Engineer: The target is polyketide cyclase: MITVAGTVSSPLGAEEAFNYLSAFEHTAEWDPGTPVVKKLSEGPVAVGHRYHAEAEFRGKRQTLIYEVVELTGNHIKLRGENKTVISEDSIDVSPDGTGCTVQYTAEFQLKGALRLIEPFMKPAFMSLRDPAMNGLKSALDARAGR

The starting minibinder is: SNEMSFMSFLFFLAYNPNFFDAADELDEALEELEKADDDDEDKEEALKKLIAAAAKVIKEMFEYVKKLLEEQ

Structure prediction before any mutation:
């Protein structure tokens, strides 16, 4: 299993940041690599709610279904799966003065023969953590300026 | 664009089509090695395929990371 975690600070208030991030369909607004996120469930976000997501890379799209597996007032975890990987992504938002601190945790469980090379792949996952967290911070900061 | 999201990065690493193709080749090579006859020639050929497939999977991952960093 590979775990990648990062933390950002934002001037956006904790409740507003969590409401934005936990509405997973908003991901298409700030994540250029995920051009489509459609909520498949009705009503306010809840455990068991599902999302159709399309990720795009080099002109090819992959689709997957994310499901909310954990939810509190400041925590959400979603699970996605395909034939090669299980991904569980967590977002935790804490008050920090008048703003917030956001922790993002991604857990990858590789399937089949990929487990043989998992140690060689971990550095690649870790090398992208800081750029990804800077992107998340930029998105939250832009929203705070609205 | 100068921004990368954590979700975008994780999606592409987890669901990259070229990565899936290379992963399939690795699975096939491992299956061939497990089925290889005790004949040294068959076993050696299966091992070469496994090493090549593993190298291809690692290469695809690092090419993806390199491209993301260069677009910063």
């Amino acid at each position: 299993m590979i775990t990648v975690a990062g933390t950002v600070s934002s001037p956006l208030g904790a409740e507003e940041a969590f409401n934005y991030l936990s509405a997973f369909e908003h991901t298409a607004e700030w994540d250029p690599g995920t051009p489509v996120v459609k909520k498949l469930s009705e009503g306010p976000v809840a455990v068991g709610h599902r999302y159709h997501a399309e990720a795009e890379f080099r002109g090819k799209r992959q689709t997957l279904i994310y499901e909310v597996v954990e939810l509190t007032g400041n925590h959400i975890k979603l699970r996605g799966e395909n034939k090669t990987v299980i991904s569980e992504d967590s977002i935790d938002v804490s008050p920090d003065g008048t703003g917030c601190t956001v922790q993002y945790t991604a857990e990858f469980q590789l399937k089949g023969a990929l487990r043989l090379i998992e140690p060689f792949m971990k550095p690649a996952f870790m090398s992208l953590r800081d750029p990804a967290m800077n992107g998340l911070k930029s998105a939250l900061d832009a929203r705070a300026g609205r | 664009s100068n921004e990368m999201s954590f979700m975008s990065f994780l999606f592409f690493l987890a669901y990259n089509p070229n990565f899936f193709d290379a992963a399939d080749e690795l699975d096939e090579a491992l299956e061939e090695l497990e089925k290889a006859d005790d004949d040294d020639e068959d076993k050696e050929e299966a091992l070469k395929k496994l090493i090549a497939a593993a190298a291809k999977v690692i290469k695809e991952m690092f090419e993806y990371v390199k491209k993301l960093l260069e677009e910063q």

Analyst: Every structure and binding outcome here is predicted, not measured.

Engineer: Round one is M4L/F6Y/D27Y. The binder's Met4 grazes target Pro131 and Ala132, Phe6 in helix 1 rests on target Val4, Tyr104, Ala106 and Ala132, and Asp27 in helix 2 hydrogen-bonds to the target's Ala113 backbone. Do these mutations leave binding intact?

Analyst: No, they impair predicted binding, and no reliable pose emerges. Burying a hydroxyl or losing the hydrogen bond could be responsible. The starting design remains the baseline.

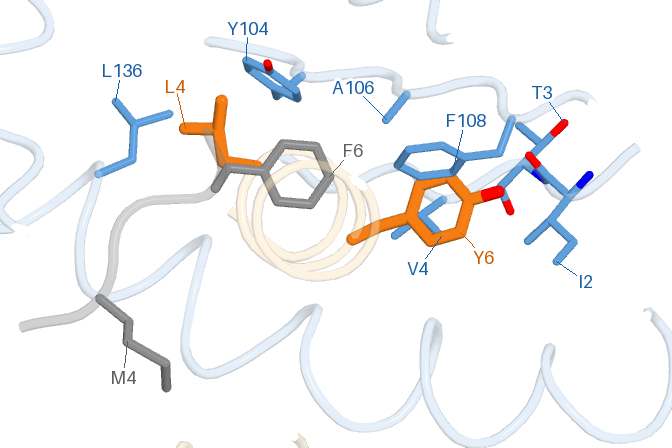
F6Y/M4L overlaid on the earlier pose, with old side chains gray, new ones orange, and target residues including Val4, Tyr104 and Ala106 blue. The close-ups each come from a single predicted structure, whose polar contacts are dashed; only those that persist from model to model count as bonds in the text.

Engineer: Binder Glu3, in the opening loop, touches target Gly135, Phe6 sits as before, and Met61 in helix 3 meets target Ala124 and Phe125. Will the target be bound less tightly after E3H/F6L/M61F?

Analyst: No, more tightly in the prediction, making this the baseline. All three keep their partners, while Leu6 adds target Leu128 and Phe61 adds target Met121. Fuller hydrophobic packing probably helps.

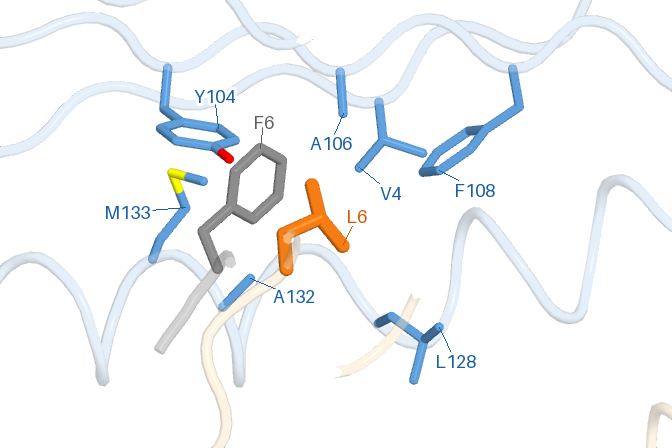
F6L beside target Val4, Tyr104 and Leu128.

Engineer: Binder Met7 contacts target Phe24, Tyr66 and Asp89, Phe9 touches target Leu128, and Leu26 covers target Ala113, Leu114 and Ile117. How does M7H/F9L/L26F change predicted affinity?

Analyst: It falls. Without a dependable pose, the cause stays unclear.

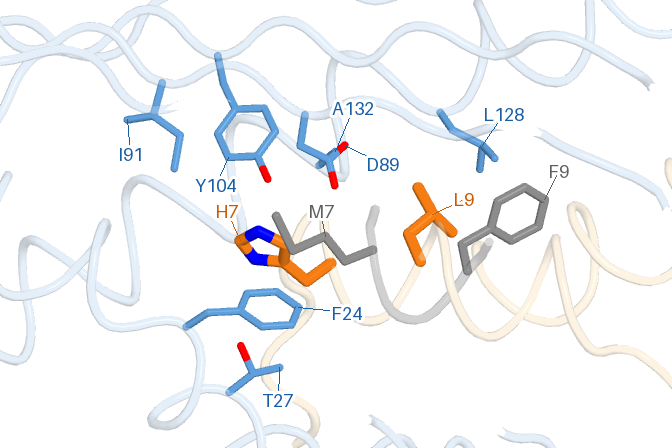
M7H/F9L with target Phe24, Asp89 and Leu128.

Engineer: Binder Phe11 lies on target Ala53, Ala55, Leu64 and Tyr66, Ala54 brushes target Ile117, and Leu68 meets target Phe57. Does F11V/A54L/L68R preserve binding?

Analyst: No, modelled binding weakens, and placement is uncertain. Crowding at binder position 54 or charge at 68 might contribute.

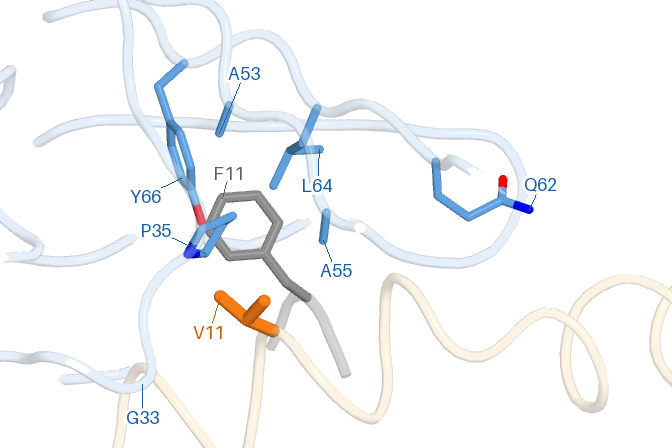
F11V facing target Ala55, Leu64 and Tyr66.

Engineer: Binder Asn2 grazes target Pro32, Lys67 sits near the like-charged target Arg58, and Leu69 touches target Leu128 and Pro131. Will N2Y/K67E/L69I loosen binding?

Analyst: No, it is predicted to be about equally tight, so the baseline stays. Tyr2 rests on target Pro32 and Glu67 forms a salt bridge with target Arg58, but Ile69 and His3 lose packing, perhaps cancelling the gains.

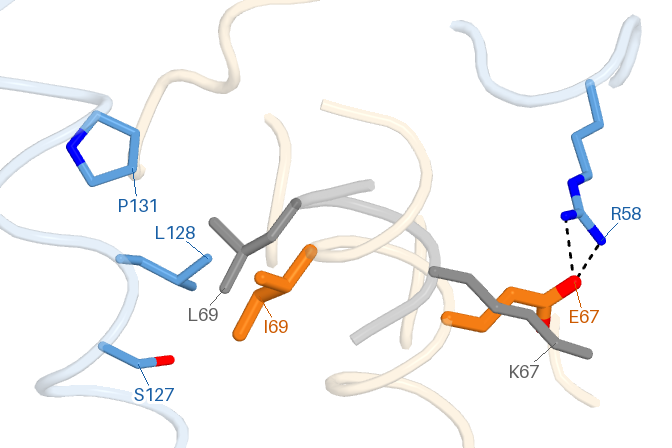
K67E/L69I near target Arg58, Ser127 and Leu128.

Engineer: Binder Phe12 covers target Ala55, Glu56 and Phe57, Asp27 bonds to target Ala113, and Phe62 touches target Ala124. Describe the effect of F12W/D27F/F62L.

Analyst: Predicted affinity falls sharply, with no trustworthy pose. Phenylalanine cannot supply aspartate's hydrogen bond, and tryptophan may be too bulky.

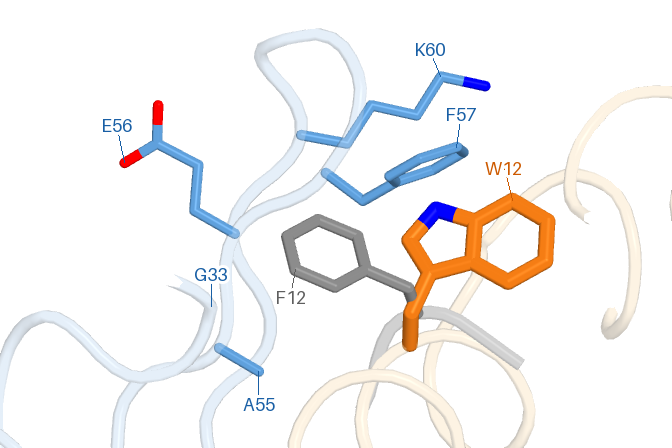
F12W beside target Ala55, Glu56 and Phe57.

Engineer: Binder Met7 and Phe11 both contact target Tyr66, and Leu13 meets target Phe125. Does M7R/F11A/L13M leave binding intact?

Analyst: Yes, predicted binding is essentially untouched, and the baseline stays. In a shifted pose, Arg7 forms salt bridges with target Asp31 and Asp89, Ala11 touches target Ala55 through Phe57, and Met13 reaches target Thr84 and Val85. Losing the aromatic ring may offset the charge pairing.

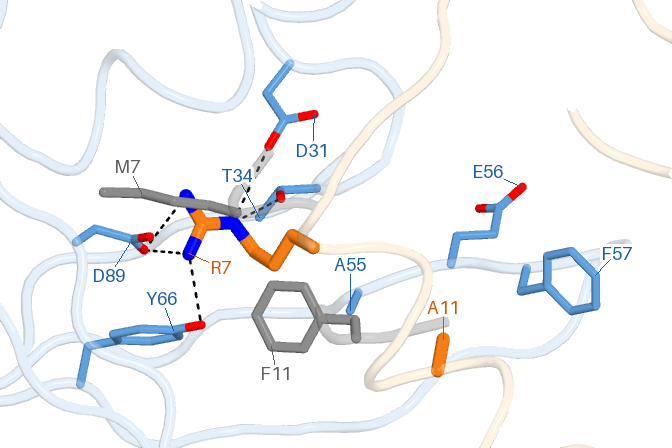
M7R/F11A with target Asp31, Ala55 and Asp89.

Engineer: Binder Phe11 lies on the target's strands, Tyr15 touches target Gln62, and Phe19 meets target Thr84, Leu114 and Met121. Will the target be held less tightly after F11Y/Y15N/F19E?

Analyst: Yes, less tightly by prediction. The pose is unresolved, but glutamate plausibly suits that largely nonpolar patch poorly.

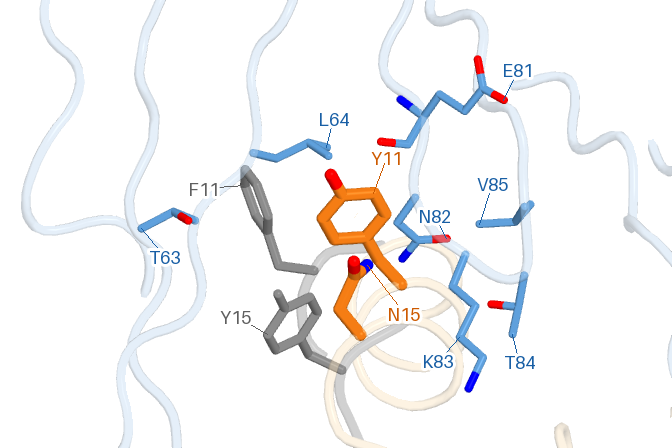
F11Y/Y15N overlaid on the earlier pose near target Thr63, Leu64 and Asn82.

Engineer: Binder Leu26 sits against target Ala113, Leu114 and Ile117, while binder Phe62 and Val65 share target Ala124. What does L26F/F62M/V65I do to predicted affinity?

Analyst: It drops, leaving no convincing pose. A ring may fit badly at position 26, though that mutation is not isolated.

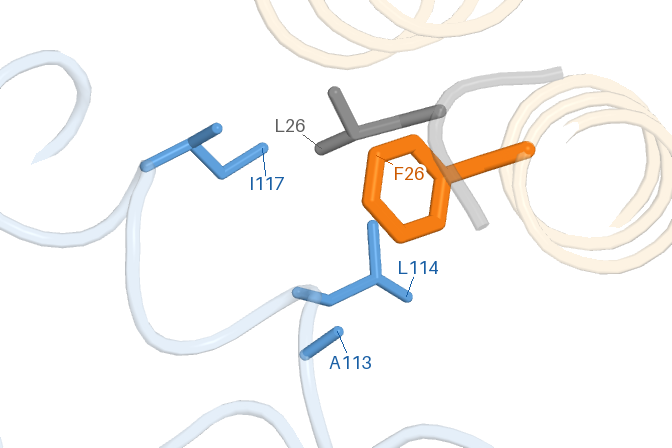
L26F against target Ala113, Leu114 and Ile117.

Engineer: Binder Leu6 and Val65 both touch target Leu128, and Phe61 covers target Met121, Ala124 and Phe125. Does binding survive L6F/F61L/V65Y unharmed?

Analyst: No, computed binding suffers, and placement is unreliable. Undoing round two's packing may matter, as may the bulk of binder Tyr65.

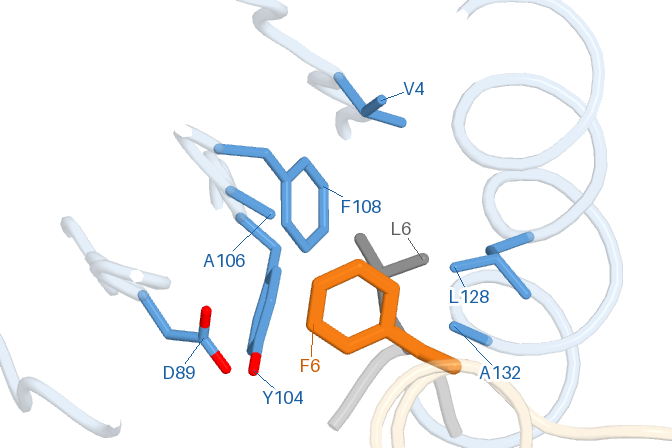
L6F among target Val4, Tyr104 and Leu128.

Engineer: Binder Phe12 covers target Ala55 through Phe57, the binder's own Ala55 has no lasting contact, and Phe62 touches target Ala124. Will F12G/A55K/F62N weaken binding?

Analyst: No, predicted binding tightens, giving a new baseline. Binder Gly12 and Lys55 have no steady partners, and Asn62 only skims target Phe120 and Ala124. His3 gains target Asn134 and Met4 gains target Leu128, but the contacts don't really explain the improvement.

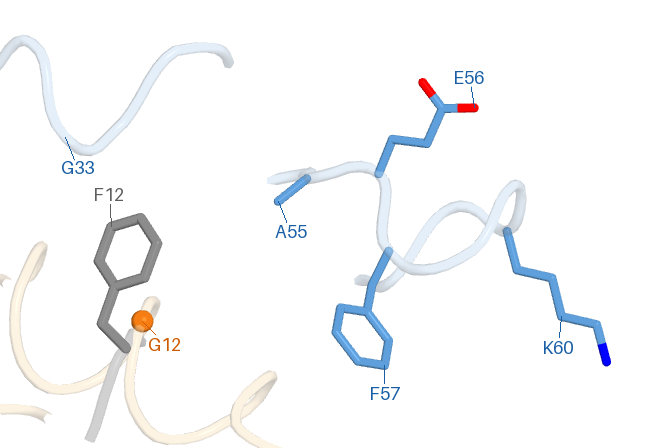
F12G near target Ala55, Glu56 and Phe57.

Engineer: Binder His3 touches target Asn134 and Gly135, Met7 meets target Phe24 and Tyr66, and Asp27 bonds to target Ala113. Describe the change from H3R/M7R/D27T.

Analyst: Predicted affinity falls steeply. Arg7 pairs with target Asp89, but Arg3 and Thr27 hardly reach the target, and binder Ser8 loses its hydrogen bond to target Asp31. Those losses probably outweigh the salt bridge.

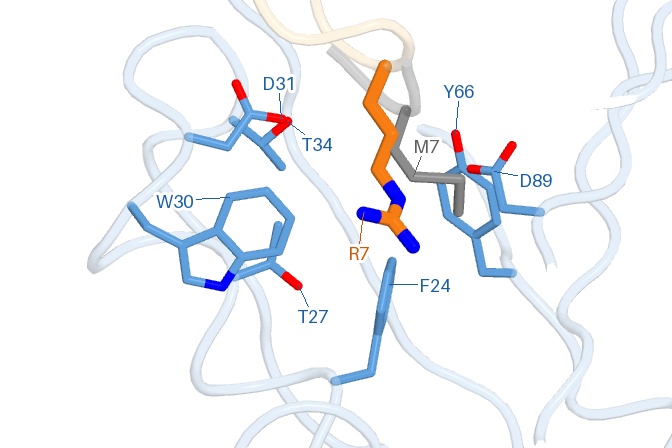
M7R with target Phe24, Asp31 and Asp89.

Engineer: Binder Met4 and Leu69 both rest on target Leu128 and Pro131, and Met7 still meets target Phe24 and Tyr66. Does M4L/M7R/L69K leave binding intact?

Analyst: No, it impairs predicted binding. Arg7 bridges target Asp31 and Asp89, yet Leu4 keeps only target Leu128, and Lys69 disengages. Lost hydrophobic contact may be the cost.

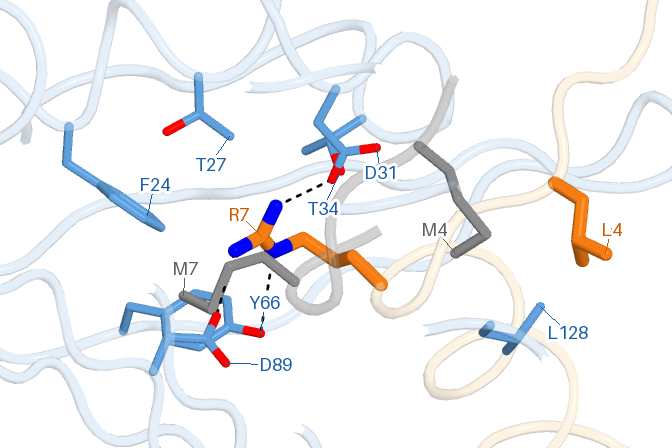
M4L/M7R near target Asp31, Asp89 and Leu128.

Engineer: Binder Leu10 nestles among target Leu64, Tyr66, Val85 and Ser87, while Leu26 contacts target Ile117, which binder Ala54 grazes. Will binding be looser after L10Y/L26I/A54I?

Analyst: Yes, far looser in the prediction, with no credible pose. Tyrosine may overfill the space against the target's strands.

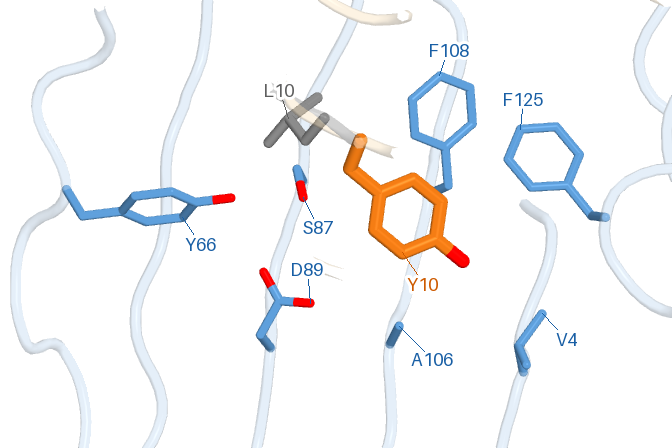
L10Y among target Tyr66, Ser87 and Phe108.

Engineer: Binder Phe9 touches target Phe108, Phe125 and Leu128, while binder loop residues Asn16 and Glu71 lack steady partners. How does predicted affinity respond to F9L/N16D/E71Q?

Analyst: It rises, and this becomes the baseline. Leu9 keeps target Leu128, Gln71 stays free, and Asp16 meets target Phe57 and forms a salt bridge with target Arg58. That pairing plausibly contributes.

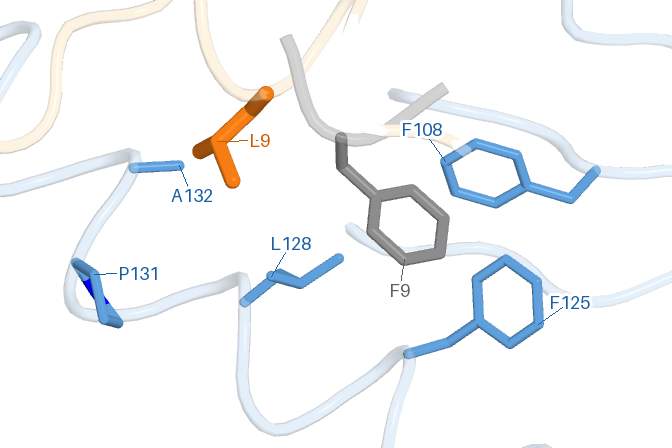
F9L beside target Phe108, Phe125 and Leu128.

Engineer: Binder Leu9 touches target Leu128, Tyr15 lies on target Ala55, Phe57 and Gln62, and Ala54 skims target Ile117. Does L9Y/Y15F/A54S preserve binding?

Analyst: No, modelled binding is much weaker. Tyr9 and Ser54 keep the same partners, while Phe15 trades target Phe57 for Leu64. New hydroxyls in nonpolar surroundings may hurt, but the contacts hardly explain so large a drop.

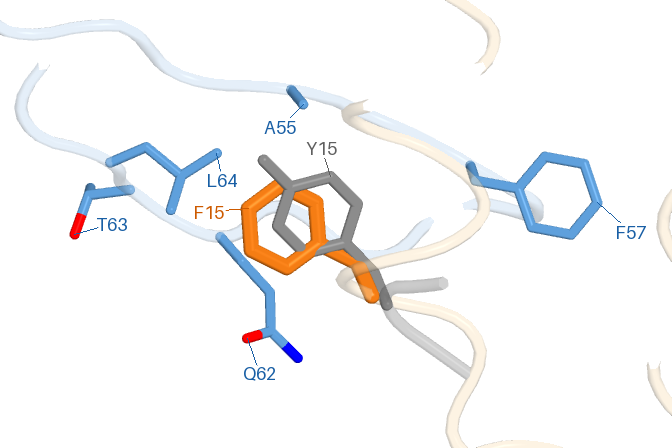
Y15F with target Phe57, Gln62 and Leu64.

Engineer: Binder Met4 touches target Pro131, Met7 meets target Phe24, and Leu13 contacts target Val85 and Phe125. Will the target be bound less tightly after M4A/M7R/L13M?

Analyst: No, more tightly by prediction, so this is the new baseline. Ala4 makes only glancing contact. Arg7 bridges target Asp31 and Asp89 and hydrogen-bonds to target Thr34 and Tyr66. Met13 adds target Met121 and a backbone hydrogen bond with target Thr84. The polar network probably helps, though arginine's earlier results suggest it depends on its neighbours.

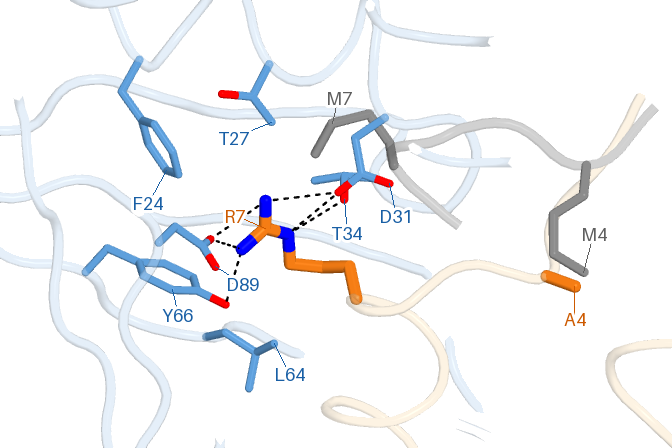
M4A/M7R near target Asp31, Tyr66 and Asp89, with the old binder overlaid on the new pose.

Engineer: Binder Asn2 brushes target Pro32, Ser5 bonds to the target's Gly33 backbone, and Met13 engages target Thr84, Val85, Met121 and Phe125. Describe the effect of N2D/S5K/M13F.

Analyst: Predicted affinity falls heavily. The pose shifts, with Asp2 free, Lys5 on target Pro32, and Phe13 on target Phe108 and Phe125. Losing the hydrogen bonds at positions 5 and 13 is a likely factor.

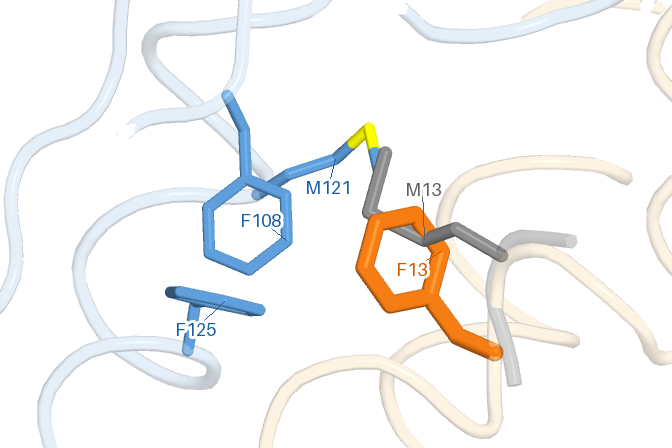
M13F near target Phe108, Met121 and Phe125, with the old binder overlaid on the new pose.

Engineer: Binder Leu10 contacts target Val85, Ser87 and Phe108, Ala14 touches target Asn82, and Asp27 bonds to target Ala113. Does L10G/A14L/D27A leave binding intact?

Analyst: No, it greatly impairs predicted binding. Leu14 adds target Leu64, Glu81 and Val85, but that apparently cannot repay the packing lost with Gly10 and the hydrogen bond lost with Ala27.

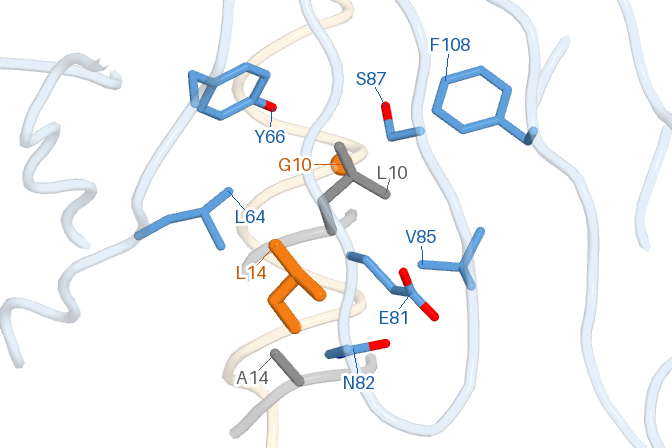
L10G/A14L beside target Asn82, Val85 and Phe108.

Engineer: Which design is best overall?

Analyst: Round seventeen's, which is predicted to bind far better than the start. It carries E3H/M4A/F6L/M7R/F9L/F12G/L13M/N16D/A55K/M61F/F62N/E71Q.

Its sequence is: SNHASLRSLLFGMAYDPNFFDAADELDEALEELEKADDDDEDKEEALKKLIAAAKKVIKEFNEYVKKLLEQQ

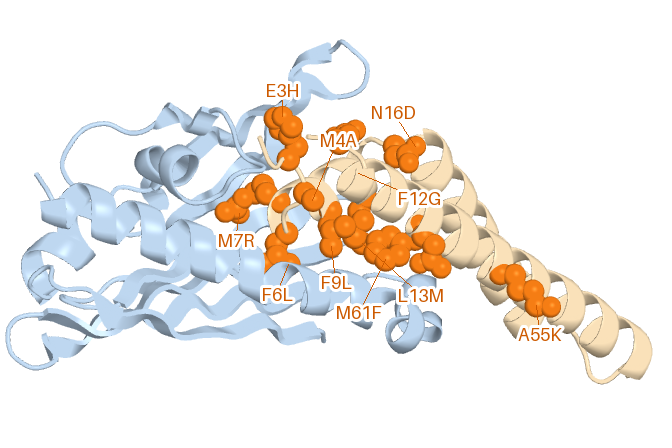
The final complex, with the target pale blue, the binder pale orange, and side chains that differ from the start as orange spheres.

Engineer: What does this target want from a binder?

Analyst: The predictions favor medium-sized hydrophobic side chains on helix 1, with binder Leu6, Leu9, Leu10 and Met13 covering target Val85, Phe108, Phe125 and Leu128. Binder Phe11 and Tyr15 lie along the strand around target Gln62, and binder Phe19, Leu26 and Phe61 cover the target's helical stretch from Ala113 to Phe125.

They also favor well-placed polar anchors: Arg7 between target Asp31 and Asp89 when its neighbours allow, Ser5 at the target's Gly33 backbone, and Asp27 at its Ala113 backbone. Binder Asp24 pairs with target Lys83 but is never varied, and Asp16 ends up against target Phe57 without its earlier salt bridge.

Because the mutations come in groups, individual blame is tentative. Still, the predictions argue against replacing binder Leu10, Tyr15, Leu26, Asp27 or Ala54, putting an aromatic ring at position 6, or placing a charge against the target's nonpolar patches.